Client: My target is a DUF2508 domain-containing protein from Eubacteriales: MFRQKRLARAAQIRCENTRRAFHLSLQQLRQNEAAFQQAQEDFAIERTIYEHAALMCHCRAILRELRGSGTCLHL

The starting design is a 91-residue minibinder: SGNASRAELLKLFLSRLNPFAEGFKEKRDEELVKPLVRDLLKSVKVFFDKNPDFAELVEGENLTGDDPDKAVAVLENIAERVKAKIEELEA

Modelled complex:
Amino acid sequence: MFRQKRLARAAQIRCENTRRAFHLSLQQLRQNEAAFQQAQEDFAIERTIYEHAALMCHCRAILRELRGSGTCLHL
Amino acid sequence: SGNASRAELLKLFLSRLNPFAEGFKEKRDEELVKPLVRDLLKSVKVFFDKNPDFAELVEGENLTGDDPDKAVAVLENIAERVKAKIEELEA
Repeated sequence: MFRQKRLARAAQIRCENTRRAFHLSLQQLRQNEAAFQQAQEDFAIERTIYEHAALMCHCRAILRELRGSGTCLHL
Repeated sequence: SGNASRAELLKLFLSRLNPFAEGFKEKRDEELVKPLVRDLLKSVKVFFDKNPDFAELVEGENLTGDDPDKAVAVLENIAERVKAKIEELEA
């Protein structure tokens, strides 16, 4: 009873933090897209592409965590 | 520079396209990624506006993002045309 309520609240807090991290990762992807659109040199274009791949992996990992837990069903 | 430089540019651009197309096929939550798809289609438009010698690769495609149900097909079509162009430049 008491221990179960405390564990559920802790899981809720972790879920909220993970949701916040997911939305931040989406914002970072959008910022990267804007940087790609503004890049004028091949080096800058290349940098945004490698950054995008890393951000995409990060975003997908967070989404998988949110959906794999079963306690964090809304995004 | 030349054909090899142009092919390398297209390969880098293509790498940005492929993860999103594959992601759409694996994900059931298209509403979550719709703003990213719109941003990506804008990036496609900007890229080809800056590289008009490749403009035929997007001819006839709707890059506005107004129809998200068709956005995956648009990206897949463009990716296939880019792949074919890379092969032509490296032949």

What does the site look like?

Consultant: It is mostly helical, mixing hydrophobic and charged side chains. From binder helix 1, Arg16 reaches target Asn32, Glu33 and Phe36. Binder helix 2 runs along target Phe22, Leu26, Arg30 and Gln37. All structures and binding effects here are computed estimates, untested by experiment.

Client: What do P35A and L36V do together in helix 2?

Consultant: They give a predicted loss. Binder position 35 trades target Arg30 for Leu26, while Val36 keeps target Leu29 but releases Leu26. Binder Asp29 also loses its salt bridge to target Arg67. The smaller side chains may fit less snugly, though neither can be blamed alone.

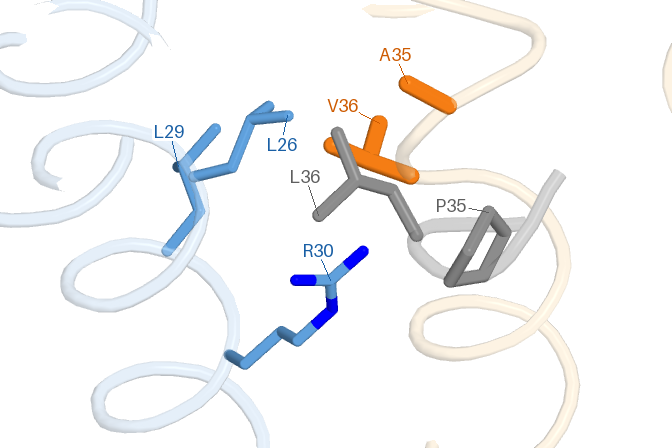
P35A and L36V, with old side chains gray, new ones orange, and target Leu26, Leu29 and Arg30 blue. These views use one predicted model apiece and draw its polar contacts as dashes; a bond that most other predictions lack is treated as absent in the text.

Client: And R16Y, in helix 1?

Consultant: A large predicted loss. Binder Arg16 pairs with target Glu33, hydrogen-bonds to Asn32 and the Thr48 backbone, and lies against Phe36 and His52. With tyrosine, the binder has no reliable placement, probably because a neutral ring cannot reproduce that polar network.

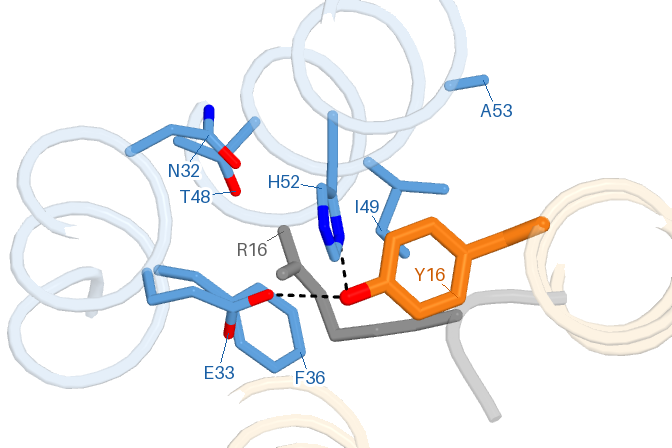
R16Y beside target Asn32, Glu33, Phe36, Thr48 and His52.

Client: How about L32E, early in helix 2?

Consultant: This is predicted to be strongly beneficial, and becomes the working design. The leucine touched target Phe22 and Leu75. Glutamate keeps the Phe22 contact, adding a salt bridge to target Arg19 and a hydrogen bond to His23. Its carboxylate seems to satisfy polar neighbours that leucine could not.

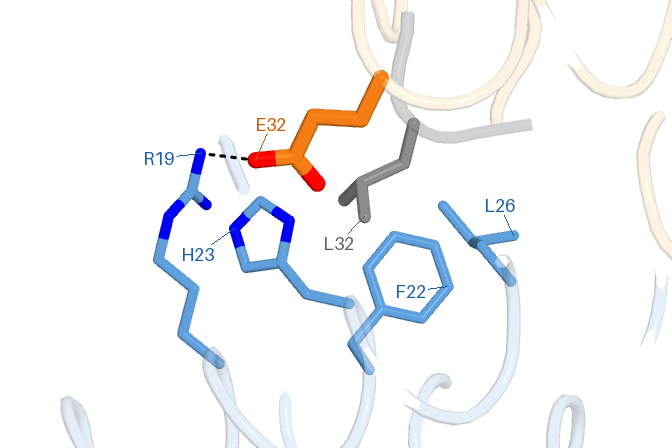
L32E with target Arg19, Phe22, His23 and Leu26.

Client: What happens with D39P, further along that helix?

Consultant: The predicted loss is large. Aspartate formed a salt bridge with target Arg30, touched Glu33 and made a backbone hydrogen bond to Gln37. The variant's binding mode is uncertain; proline removes the charge and may distort the helix.

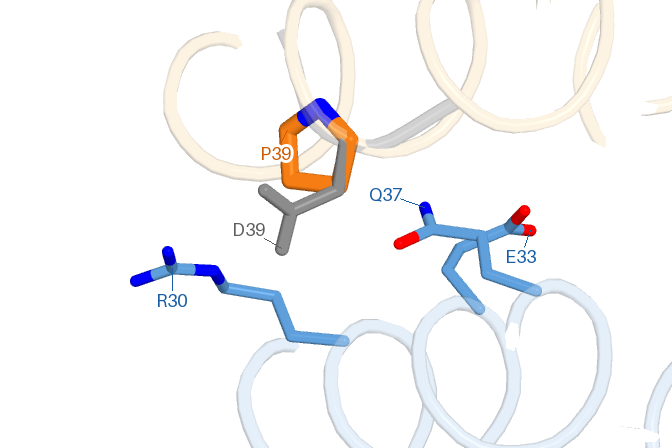
D39P near target Arg30, Glu33 and Gln37.

Client: What about F13W with E26Y, both in helix 1?

Consultant: Together they are predicted to be strongly deleterious. Binder Phe13 only grazed target Phe36 and Ile49, while binder Glu26 formed a salt bridge with target Arg67. No dependable complex emerges, which could reflect added bulk, lost charge or both.

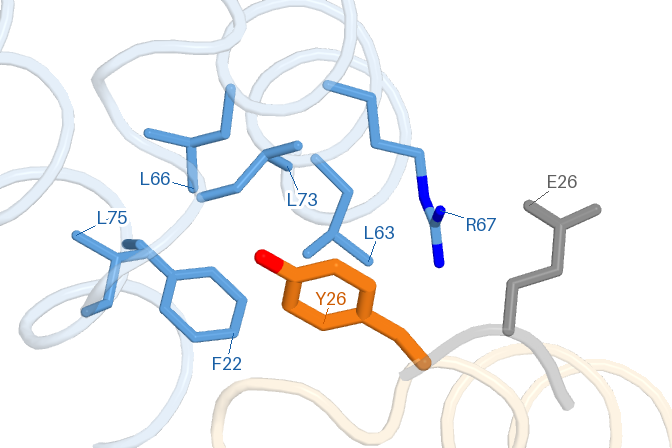
E26Y among target Phe22, Leu63, Arg67 and Leu75.

Client: And F13K paired with D39E?

Consultant: Another large predicted loss, with no settled binding mode. Lysine brings charge near hydrophobic target Phe36 and Ile49. Glutamate keeps the charge that paired with target Arg30, but may be too long. The two effects cannot be separated.

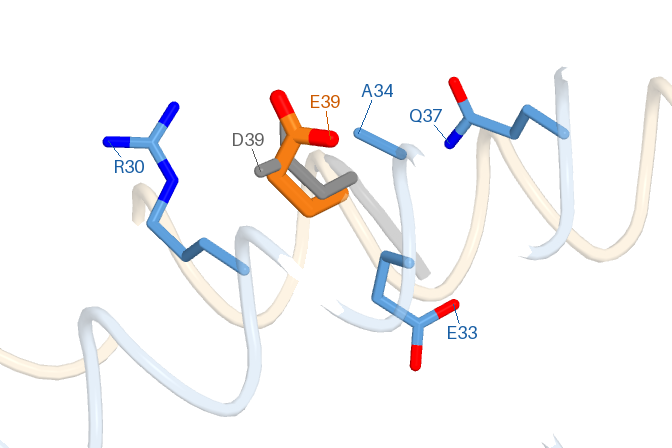
D39E beside target Arg30, Glu33 and Gln37.

Client: How do K42Q and F47H fare in helix 2?

Consultant: They bring a large predicted loss. Binder position 42 still touches target Gln37, but His47 hardly reaches target Phe36, where phenylalanine rested. Binder Arg16 also loses its bond to the target Thr48 backbone. Weaker aromatic packing is a plausible cause, although F47H is not isolated.

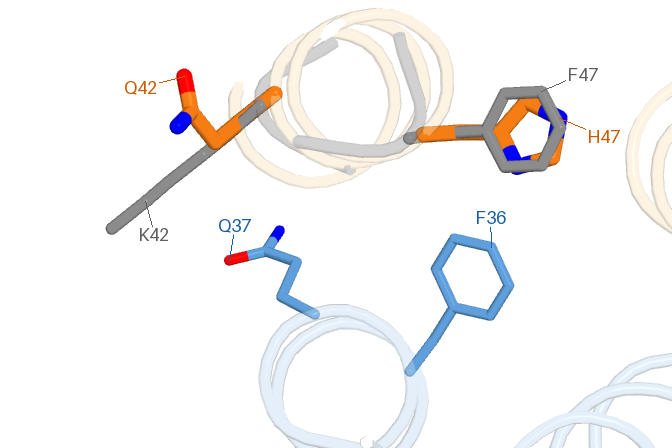
K42Q and F47H with target Phe36 and Gln37.

Client: What does L36H do?

Consultant: It is predicted to be highly deleterious. Leucine sat against target Leu29 and Arg30, and with histidine the binder cannot be placed with confidence. A polar ring probably suits this patch less than an aliphatic chain.

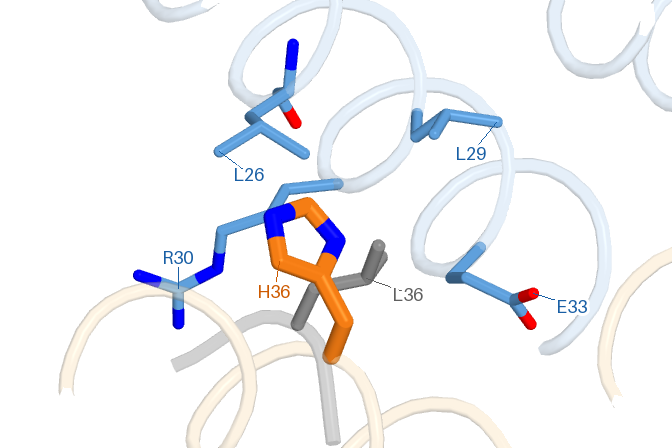
L36H near target Leu26, Leu29 and Arg30.

Client: And S43N, also in helix 2?

Consultant: Again the predicted loss is large. Serine hydrogen-bonded to target Glu33 and Gln37 while tucked against Phe36. Asparagine leaves the complex uncertain, suggesting that polarity is not enough and that size or geometry matters here.

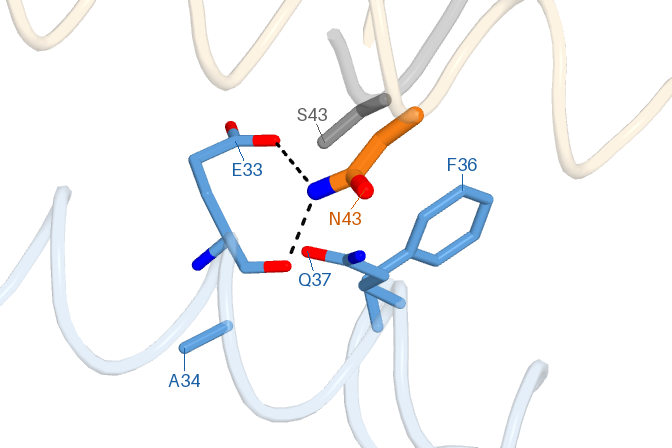
S43N beside target Glu33, Phe36 and Gln37.

Client: Suppose P19Q in helix 1 accompanies V33I in helix 2?

Consultant: That variant is predicted to be neutral and is not kept. Proline touched target Met56, with a backbone hydrogen bond to Arg60; glutamine instead bonds to target His52 and the Ala53 backbone. Binder position 33 meets target Leu26 either way. The exchanged contacts may be of similar worth.

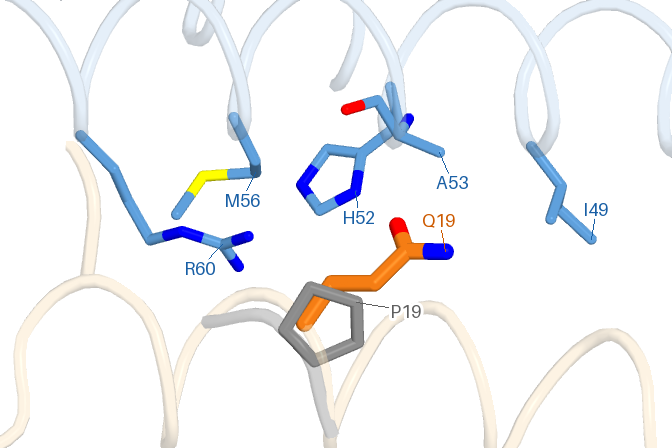
P19Q with target His52, Ala53, Met56 and Arg60.

Client: What of F20Q in helix 1 with K50R in helix 2?

Consultant: Little change is predicted, so the working design stays. Binder Phe20 brushed target Met56, whereas Gln20 hydrogen-bonds to target Glu33 and His52. Arginine repeats lysine's bonds to the target backbone at Gln37 and Ala39. Losses elsewhere, including binder Arg16's bond to the target Thr48 backbone, may offset the additions.

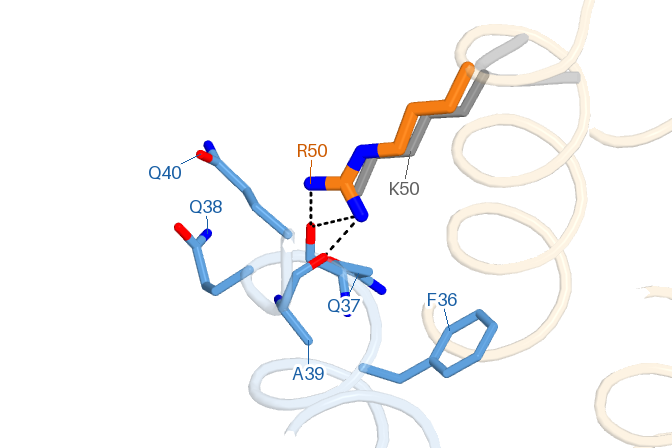
K50R near target Gln37, Gln38 and Ala39.

Client: And A4L, in the N-terminal loop, with L40T in helix 2?

Consultant: A predicted gain, and both join L32E in the working design. Alanine had no lasting contact, but binder Leu4 rests on target Asp42 and makes a backbone hydrogen bond to it. Binder Thr40 largely gives up leucine's contact with target Glu33. The new loop contact may explain the gain, but neither replacement appears alone.

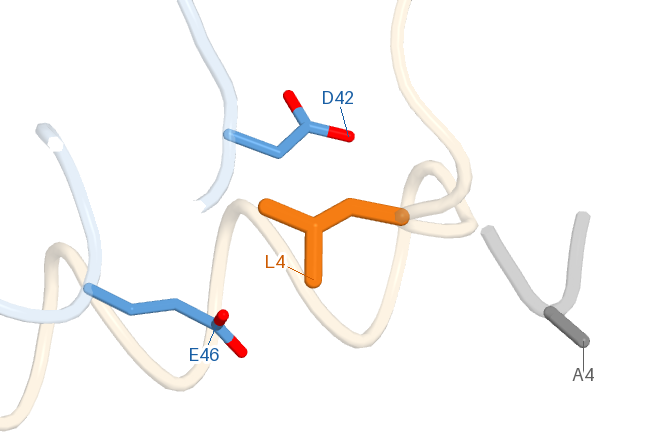
A4L beside target Asp42 and Glu46.

Client: What follows from F20N and K27M in helix 1?

Consultant: The pair is predicted to be beneficial and is carried forward. Binder Asn20 swaps a glancing contact with target Met56 for a hydrogen bond to His52. Where lysine had no steady partner, binder Met27 lies across target Met56, Cys59 and Leu63, a patch that should suit a flexible hydrophobic chain. Binder Glu26 also gains a salt bridge to target Arg60. Either replacement could be responsible.

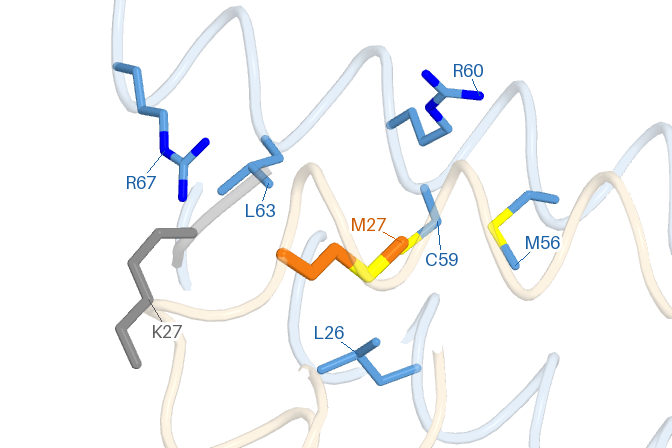
K27M among target Met56, Cys59 and Leu63.

Client: How does E30L do, in the loop between those helices?

Consultant: It comes out neutral in the predictions and is left aside. Leucine retains glutamate's contacts with target Phe22 and Leu63 and adds Leu75, but forfeits salt bridges to Arg19 and Arg67. Extra packing, and a new bridge from binder Asp29 to target Arg67, may compensate.

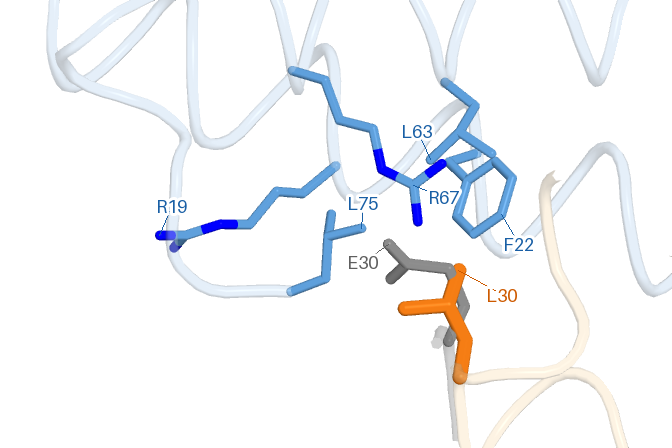
E30L with target Arg19, Phe22, Leu63, Arg67 and Leu75.

Client: What about S43E with F47P?

Consultant: The prediction is a large loss, with no trustworthy arrangement of the complex. Both original residues touched target Phe36, and serine also bonded to Glu33 and Gln37. The new glutamate may repel target Glu33, while proline removes an aromatic ring and could bend binder helix 2.

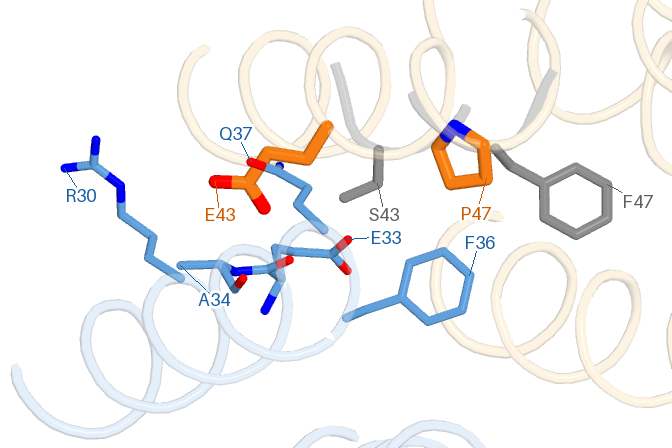
S43E and F47P near target Glu33, Phe36 and Gln37.

Client: And K42Y?

Consultant: No real change is predicted, so lysine stays. Both side chains lean on target Gln37, and the ring finds no additional partner.

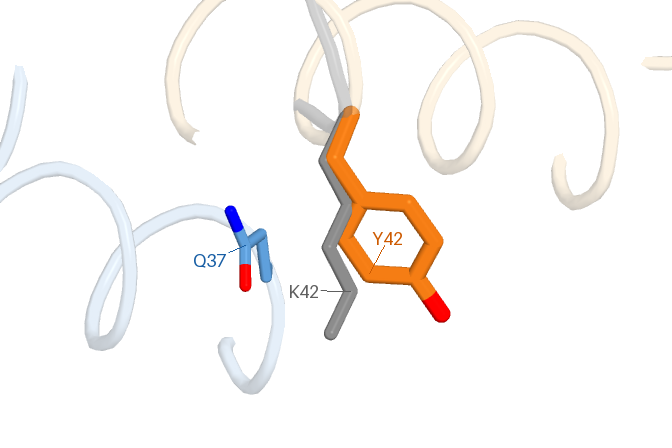
K42Y beside target Gln37.

Client: What does V33I do by itself?

Consultant: It is predicted to be neutral and is not adopted. Isoleucine turns valine's faint contact with target Leu26 into fuller packing, apparently too small a difference to matter.

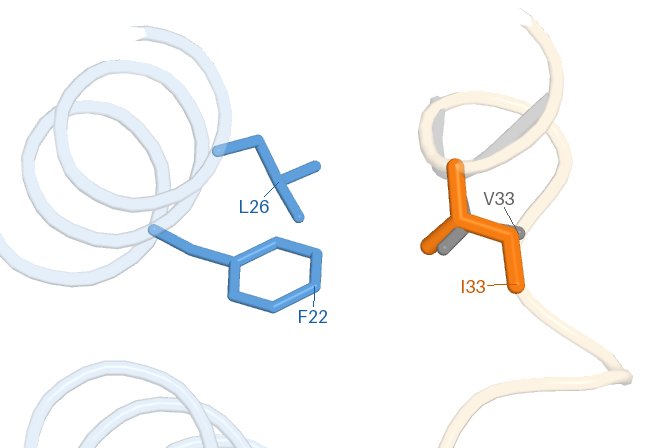
V33I with target Phe22 and Leu26.

Client: Which design ranks best overall?

Consultant: The one carrying A4L, F20N, K27M, L32E and L40T, a large predicted gain over the start, with a confidently modelled interface.

Its sequence is: SGNLSRAELLKLFLSRLNPNAEGFKEMRDEEEVKPLVRDTLKSVKVFFDKNPDFAELVEGENLTGDDPDKAVAVLENIAERVKAKIEELEA

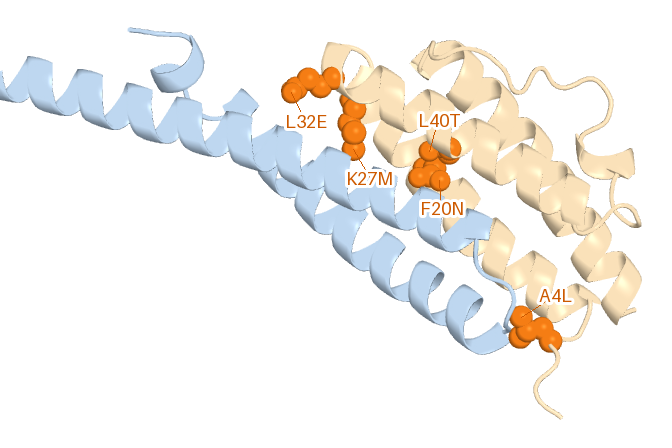
The final complex, with the target pale blue, the binder pale orange and side chains that differ from the start as orange spheres.

Client: So what does this target want from a binder?

Consultant: The predictions favor a precise fit around target Arg30, Glu33, Phe36 and Gln37. On the binder, that means arginine at 16, aliphatic leucine at 36, a short acid at 39, a small hydroxyl at 43 and probably phenylalanine at 47.

The clearest predicted gain comes from glutamate at binder position 32, facing target Arg19 and His23. Binder Leu4 with Thr40, and Asn20 with Met27, are favored as pairs, adding contacts at target Asp42, His52 and the hydrophobic patch around Cys59. Binder positions 30, 33 and 42 tolerate the single replacements tried.

The predictions argue against proline in the middle of helix 2, tyrosine at 16, histidine at 36 and larger residues at 43. Extra contacts alone do not ensure a predicted gain, especially when existing ones are given up.